Target, an N-acetyltransferase from Herbaspirillum rubrisubalbicans: MASLGTLRLRLRLPYTRLMSSSYQVRQISKDDGETLRSIRIAALTDAPYAFGATLEEALAQPLDEFDATAARHATSETSTSFFLNHEMSVVGTVGAFIEAASSGQAYICALWLAPNHRGSNGATMLVDEANRWLFTRGVESVNAWVANSNARAAAFYRKFGFTPTARTQRLPSNPLELETLWVISRPTGKFYS

Starting binder, a nanobody (VHH): QVQLVESGGGLVQAEGSLRLSCLVSGDISDPLFMGWYRQAPGKQREFVARIILAGITEYADSVRGRFTISKDNSKKTLYLQMGSLQPEDTAVYYCRLLLLKKYWGQGTQVTVSS

Structure prediction before any mutation:
């Protein structure tokens, strides 16, 4: 086993590979209601204007509603959630959904990492998994609304390969703010089944 | 491995106070929540108080204003300060963590006499 000795020798290896092997992404399961509630509250406390819901709304929702959401996201073909795990902790999340009424437009939403895990490969891993889930379901592109005041998110999405569009709207949680729709297209030459 | 050990329970008269402690062993960081639950004889285990990852505290209505949850990260200890205790507070009190898995302590008995 090369774990301990390899760790010292692997300090010469790309740090990104070691950080990547420390993170895992998993899809939400039916038993994740408490996890979903807890991480949503943490995200809204950290970044109250970066999401479409408010902290007050999340605190007022009973756990049974989060249990129902977890159960639905675990098996639905049109909406789900992913969690980022690091060691024994859940440290990030992203949602994915396909709108029924808007020609089947697909979105990712609610991307969040705990502050001490930012700058890692974790956000990329979450968005990769969410995009794979959506593209496997036949969508041609994936959309994300990004608050105009959130330069960090915009930089991340641009580096990932999203591009901003001309579409804007008022941020639901703070109507004095605008958000812009960013989009990424299905990769050429990839088949999803 | 993560273990939770509660202490601080005991016998106290009504209107008295106790401070419960939960020592967390193991290398953990940033649990989704840390909390206290209790189970009275013949009843289901019920929520008492919790601290969510963001530092938000929540209390059951029956203890709001009388109990205070807090933590000391350097001592890896979760606390429950219980004041104005009533006989209805008699129960085994359990510490709980939510990480990838759900963890429970063994419990500590609190008995409030009239």

The site has two main parts. A helical face of the target carries charged Glu34 and Arg37 beside Thr35, Ser38, Ile41, Ala42 and Thr45, and meets all three of the binder's CDR loops. A strand-and-loop segment from Asn85 to Val90 presents Met88, mainly to CDR3. Nearby, a target loop bearing Asn116 and His117 lies within reach of CDR1.

Residues are numbered sequentially along each chain, without an antibody numbering scheme. Each variant is made from, and compared with, the best design so far, called the parent. All structures and binding outcomes here are predicted by computation, and none has been measured.

## Variant 1: L32A and L53A

Problem: What happens when L32A in CDR1 and L53A in CDR2 trim two leucines to alanine?

Solution: The pair is predicted to weaken binding and is dropped. Binder Leu32 rests against target Thr35, Ser38 and Val90, whereas Ala32 has no stable contact. Ala53 still reaches target Ala42, but CDR1 loses hydrogen bonds to target Ser89 and Asn116. This points toward position 32, although the mutations are not tested separately.

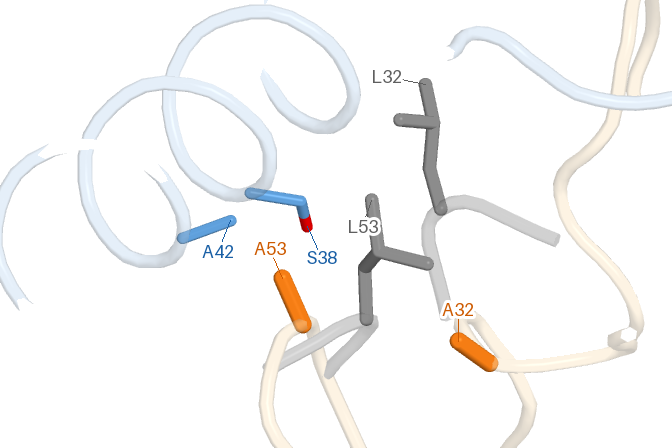
L32A and L53A near target Ser38 and Ala42, with the old binder overlaid on the new pose, old side chains in gray, new ones in orange and target residues in blue. These views use one predicted model apiece and draw its polar contacts as dashes; some don't hold up in repeat predictions, and the text doesn't count them.

## Variant 2: Y103V

Problem: How does Y103V, which replaces a CDR3 ring with a small branched side chain, affect binding?

Solution: Predicted affinity is much lower, so the parent stays. Binder Tyr103 lies against target Met88, and with valine the model cannot place the binder reliably. Valine is probably too short to cover the methionine.

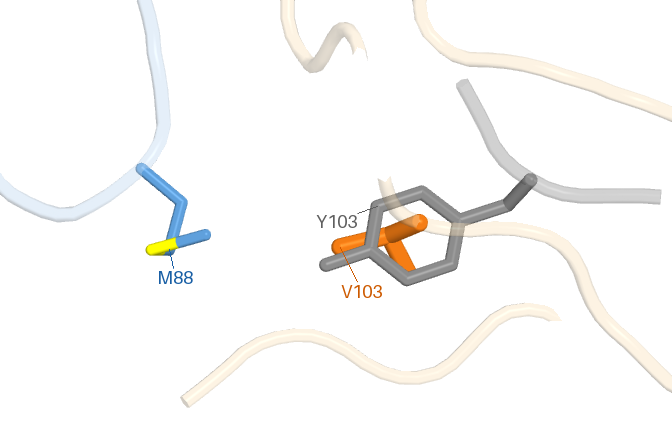
Y103V beside target Met88.

## Variant 3: L100I

Problem: What follows from L100I, which exchanges a CDR3 leucine for its isomer?

Solution: The mutation is predicted to strengthen binding greatly, and this variant becomes the parent. Binder Ile100 keeps leucine's packing against target Asn85 and Met88 and its backbone hydrogen bond with Met88, while also reaching Ser89. Branching nearer the backbone may suit this strand-like pairing. Contacts shift elsewhere too: binder Ile56 gains target Leu55, while binder Lys102 loses its salt bridge to target Glu34.

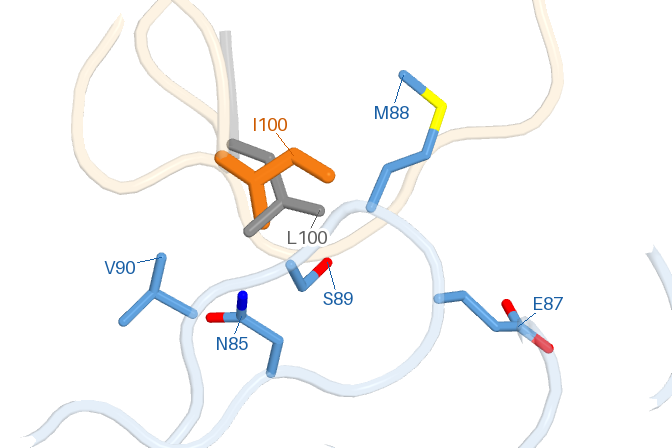
L100I with target Asn85, Met88 and Ser89.

## Variant 4: L98Y

Problem: What does an aromatic ring do when L98Y places it in CDR3?

Solution: By the model, this variant is far less likely to bind, and it is set aside. Binder Leu98 sits against target Glu34, but the tyrosine version has no dependable docked arrangement. A broad, rigid ring may not fit beside the helix.

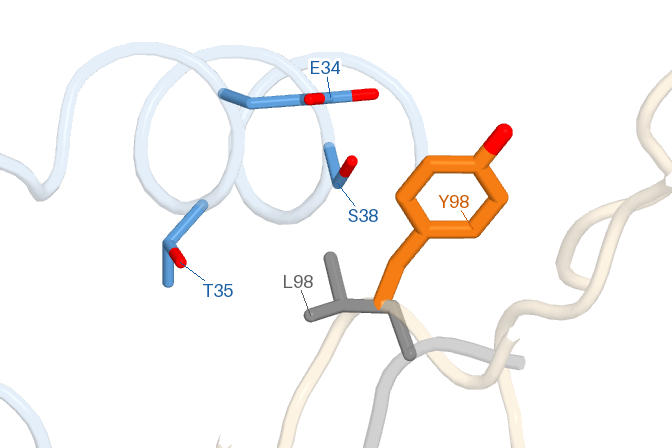
L98Y near target Glu34, Thr35 and Ser38.

## Variant 5: L32I

Problem: How does the leucine-to-isoleucine exchange fare in CDR1, as L32I?

Solution: It gives a much poorer predicted binder, so Leu32 stays. Isoleucine retains target Ser38 and Val90 but loses Thr35, and binder Ile56 parts from target Leu55. Since the isomers are alike in size and hydrophobicity, shape seems to matter here.

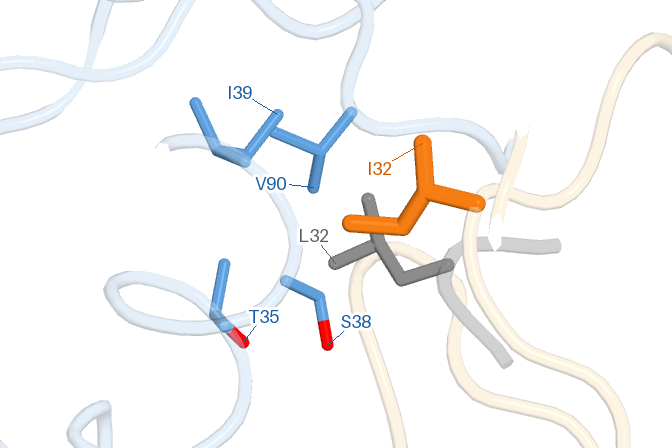
L32I among target Thr35, Ser38, Ile39 and Val90.

## Variant 6: I52F

Problem: What is the effect of I52F, which enlarges a hydrophobic side chain in CDR2?

Solution: Predicted affinity is higher, and Phe52 joins the parent. It touches target Ser38 and Ile41 just as isoleucine does, while binder Leu53 loses contact with target Ala42. The contacts alone do not explain the gain, though the ring may cover the helix surface more fully.

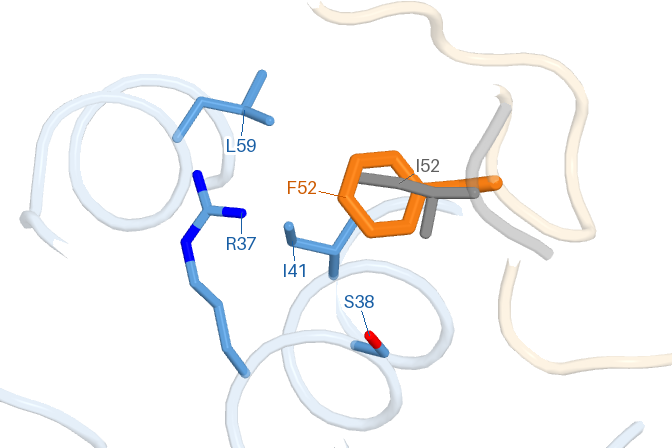
I52F with target Arg37, Ser38, Ile41 and Leu59.

## Variant 7: I28V

Problem: Does I28V, which removes one carbon from a CDR1 side chain, change the prediction?

Solution: Predicted binding is essentially unchanged, and the parent keeps Ile28. That residue only grazes target Met88, so valine probably gives up little by having no lasting contact. Binder Asp27 also comes near the like-charged target Glu87, without evident cost.

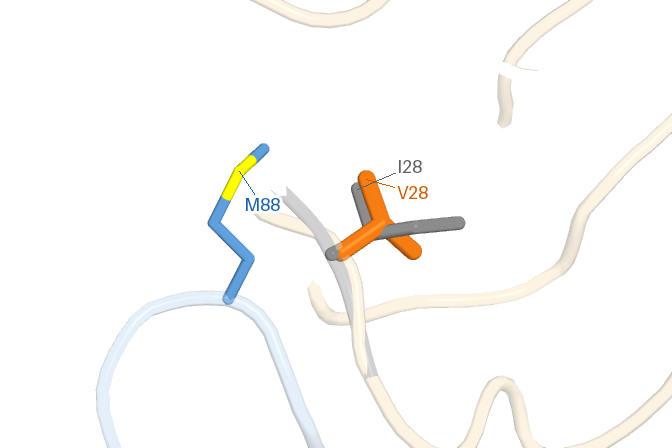
I28V near target Met88.

## Variant 8: S29T and I56A

Problem: What comes of adding a methyl group in CDR1 with S29T while shortening a CDR2 side chain with I56A?

Solution: Together they are predicted to be advantageous, and both are carried forward. Binder Thr29 keeps serine's backbone hydrogen bond to target Ser89. Ala56 gives up isoleucine's packing against target Leu55 and Leu59 and only brushes Ile41 and Thr45. Meanwhile, binder Leu53 and Ala54 regain target Ala42, and binder Leu99 reaches Ser89. The loops may settle more closely, but neither mutation can be credited alone.

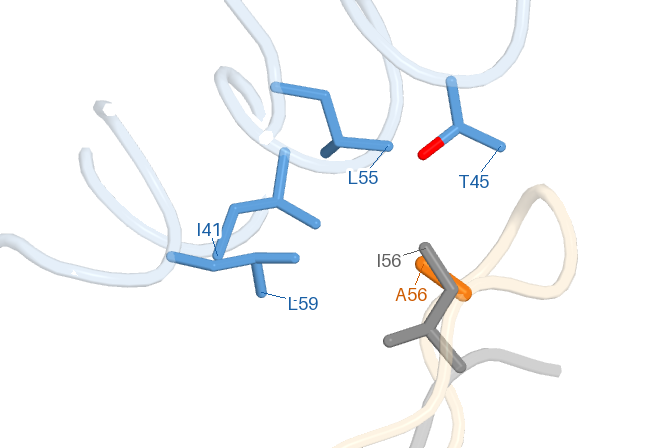
I56A with target Ile41, Thr45, Leu55 and Leu59.

## Variant 9: E58L

Problem: What happens when E58L turns an acidic CDR2 residue into a hydrophobic one?

Solution: The mutation is predicted to be severely damaging and is not kept. Binder Glu58 forms a salt bridge with target Arg37, whereas leucine makes only glancing contact with Arg37 and Leu59. Losing the charge pair is the likely cause.

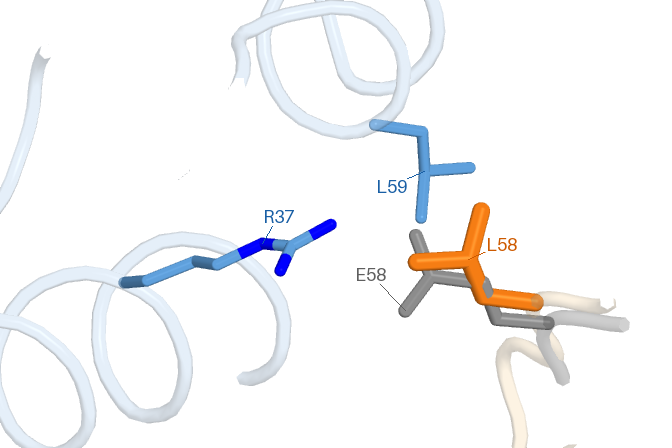
E58L beside target Arg37 and Leu59.

## Variant 10: L98R

Problem: How does the design respond to a new positive charge in CDR3, from L98R?

Solution: Arginine is predicted to be tolerated, with no clear gain, so Leu98 remains. In place of leucine's packing, Arg98 makes a salt bridge with target Glu34 and a hydrogen bond to Thr35. However, binder Arg50 and Lys102, both paired with Glu34 in this parent, lose those bridges. The new charge appears to displace existing partners, leaving no net benefit.

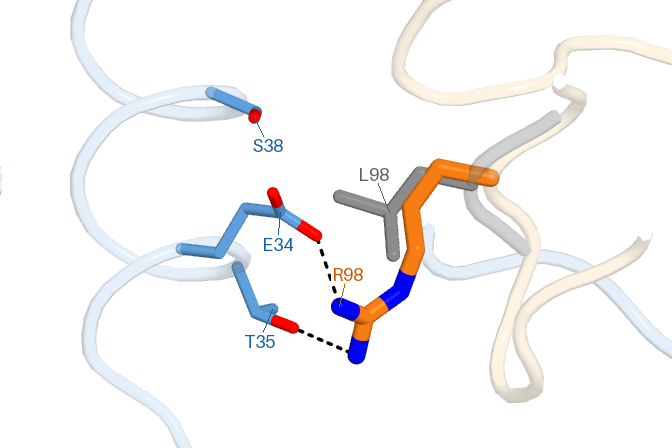
L98R with target Glu34, Thr35 and Ser38.

## Variant 11: I28L and A54N

Problem: What results from combining I28L in CDR1 with A54N, a larger and more polar residue in CDR2?

Solution: Predicted affinity falls sharply, and neither is kept. In this parent, binder Ile28 rests on target Met88, a contact leucine does not hold. Asn54 keeps target Thr45 but loses Ala42. Binder Leu53 also leaves Ala42, and binder Phe33 leaves target Glu34. Asparagine may crowd the helix, though either mutation could be responsible.

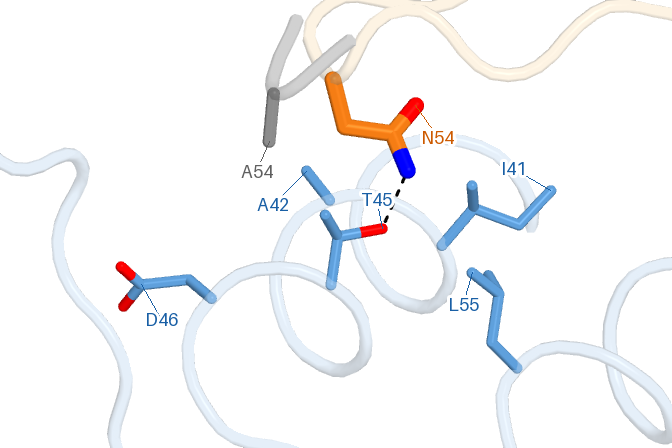
A54N near target Ile41, Ala42, Thr45 and Asp46.

## Variant 12: E58Y and I100N

Problem: How do E58Y in CDR2 and I100N in CDR3 act together?

Solution: The model rates this variant much less likely to bind, and the parent stands. No trustworthy complex emerges, so the new contacts are unknown. Tyrosine removes the charge that pairs with target Arg37, while asparagine puts a polar group where isoleucine meets target Asn85, Met88 and Ser89. Either could plausibly disrupt the interface.

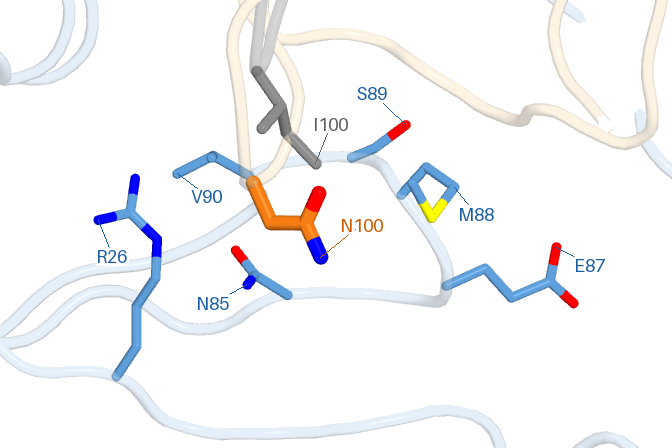
I100N with target Asn85, Met88 and Ser89.

## Variant 13: D30Y and F52I

Problem: What if D30Y puts a ring in CDR1 while F52I restores the original CDR2 isoleucine?

Solution: The result is a far poorer predicted binder and is discarded. Binder Asp30 hydrogen-bonds to target His117, whereas Tyr30 bonds to and lies against Asn116. Ile52 still touches target Ser38 and Ile41, but binder Arg50 loses its bridge to target Glu34. Variant 6 suggests that removing Phe52 contributes, while the share due to Tyr30 is unclear.

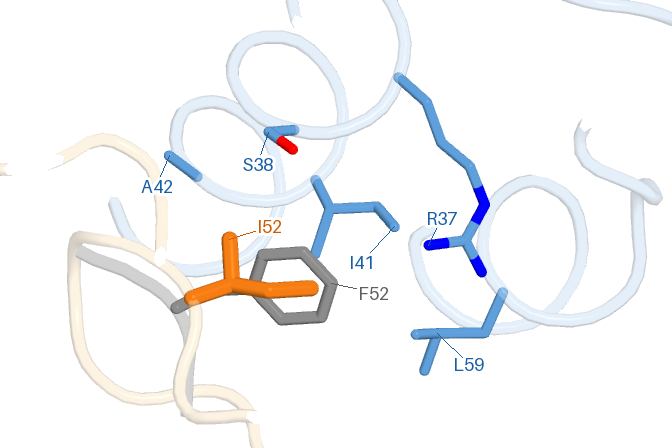
F52I near target Arg37, Ser38 and Ile41.

## Variant 14: Y103F

Problem: What does removing a hydroxyl group from CDR3 with Y103F do?

Solution: Predicted affinity is about the same, and the parent retains Tyr103. Phenylalanine still covers target Met88, although binder Val2 loses Met88 and binder Lys102 loses target Glu34. Set beside Y103V, this suggests that the ring matters more than its hydroxyl.

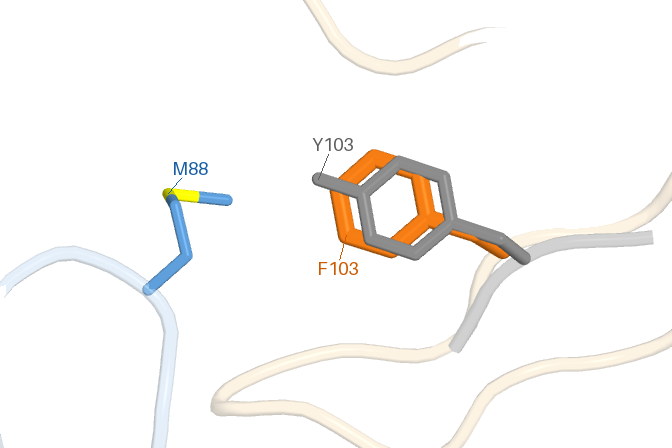
Y103F beside target Met88.

## Variant 15: D30F and L32N

Problem: What happens in CDR1 when D30F makes one position hydrophobic and L32N makes another polar?

Solution: The pair is predicted to weaken binding drastically and is rejected. The model finds no convincing placement for the binder. Phenylalanine's side chain cannot replace aspartate's hydrogen bond to target His117, and asparagine probably suits leucine's niche among target Thr35, Ser38, Ile39 and Val90 poorly. Their effects cannot be separated.

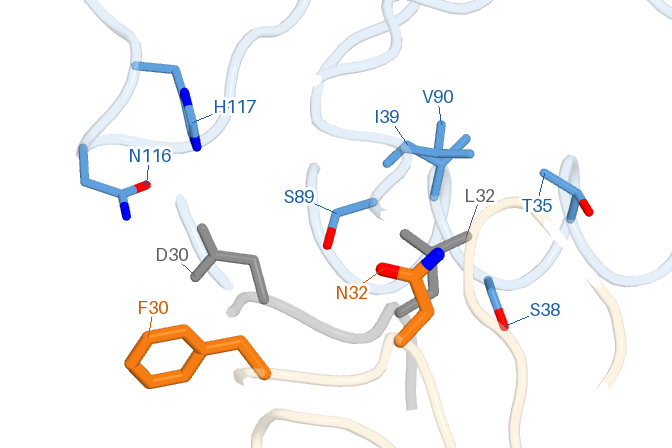
L32N and D30F with target Thr35, Ser38, Ile39, Val90 and His117.

## Variant 16: E58D

Problem: How does E58D fare, keeping the CDR2 charge on a shorter side chain?

Solution: Predicted affinity is lower, so Glu58 stays. Aspartate still forms the salt bridge with target Arg37, so the contacts show no obvious cause. Its shorter reach may strain the pairing. The penalty is milder than with leucine, consistent with both charge and length mattering.

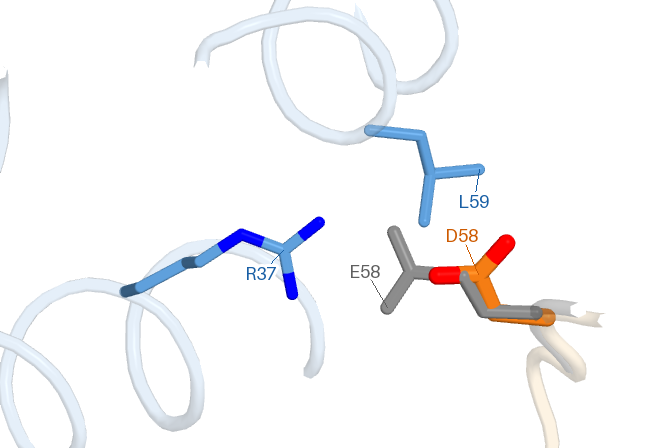
E58D beside target Arg37 and Leu59.

## Variant 17: L32G

Problem: What follows when L32G removes a CDR1 side chain entirely?

Solution: Glycine is predicted to be highly damaging, and the parent is retained. Leucine's packing against target Thr35, Ser38, Ile39 and Val90 shrinks to a faint touch on Ser38. Binder Asp30 gains a backbone hydrogen bond to target Ser89, apparently too little to offset the vacated space and a possibly looser loop.

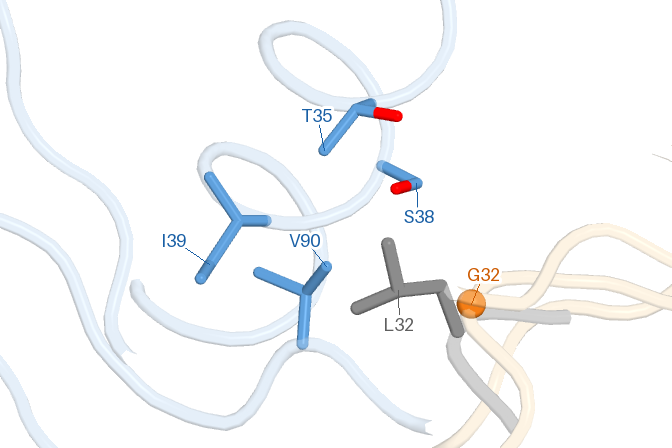
L32G among target Thr35, Ser38, Ile39 and Val90.

## The final design

The best design overall carries S29T, I52F, I56A and L100I: QVQLVESGGGLVQAEGSLRLSCLVSGDITDPLFMGWYRQAPGKQREFVARIFLAGATEYADSVRGRFTISKDNSKKTLYLQMGSLQPEDTAVYYCRLLLIKKYWGQGTQVTVSS

It is a far better predicted binder than the starting nanobody, and its interface is modelled with confidence.

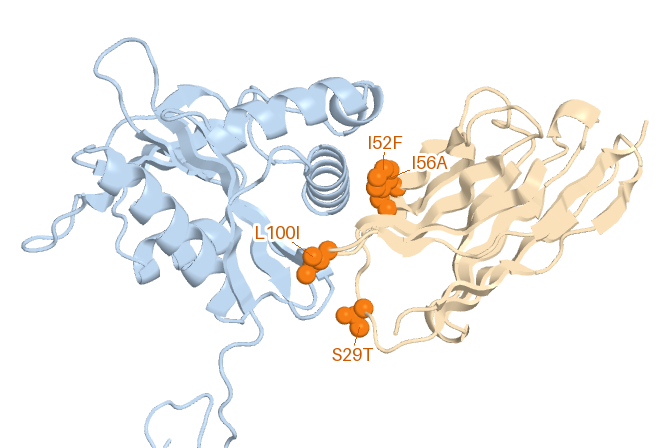
The whole final complex, with the target in pale blue, the binder in pale orange and side chains that differ from the start as orange spheres.

## What this target wants

Around target Met88, the predictions favor a hydrophobic cluster. Binder position 100 does best as isoleucine, with its backbone hydrogen-bonded to Met88, and position 103 as an aromatic residue, either tyrosine or phenylalanine. Binder Val2, Ile28 and Leu99 complete the cluster.

Along the helix, they favor closely matched shapes: leucine at binder position 32, reaching across to target Val90, and phenylalanine at 52, over target Ser38 and Ile41. The best design also has small alanines at 54 and 56 and hydrogen bonds from Thr29 and Asp30, though these positions are tested only in paired mutations.

For the target's charges, the predictions favor glutamate at binder position 58, opposite Arg37. Target Glu34 already has binder Arg50, Arg96 and Lys102 as partners, and another arginine at 98 brings no predicted gain. The changes to avoid in the binder are shrinking or reshaping Leu32, neutralizing or shortening Glu58, placing tyrosine at 98 and removing the ring at 103.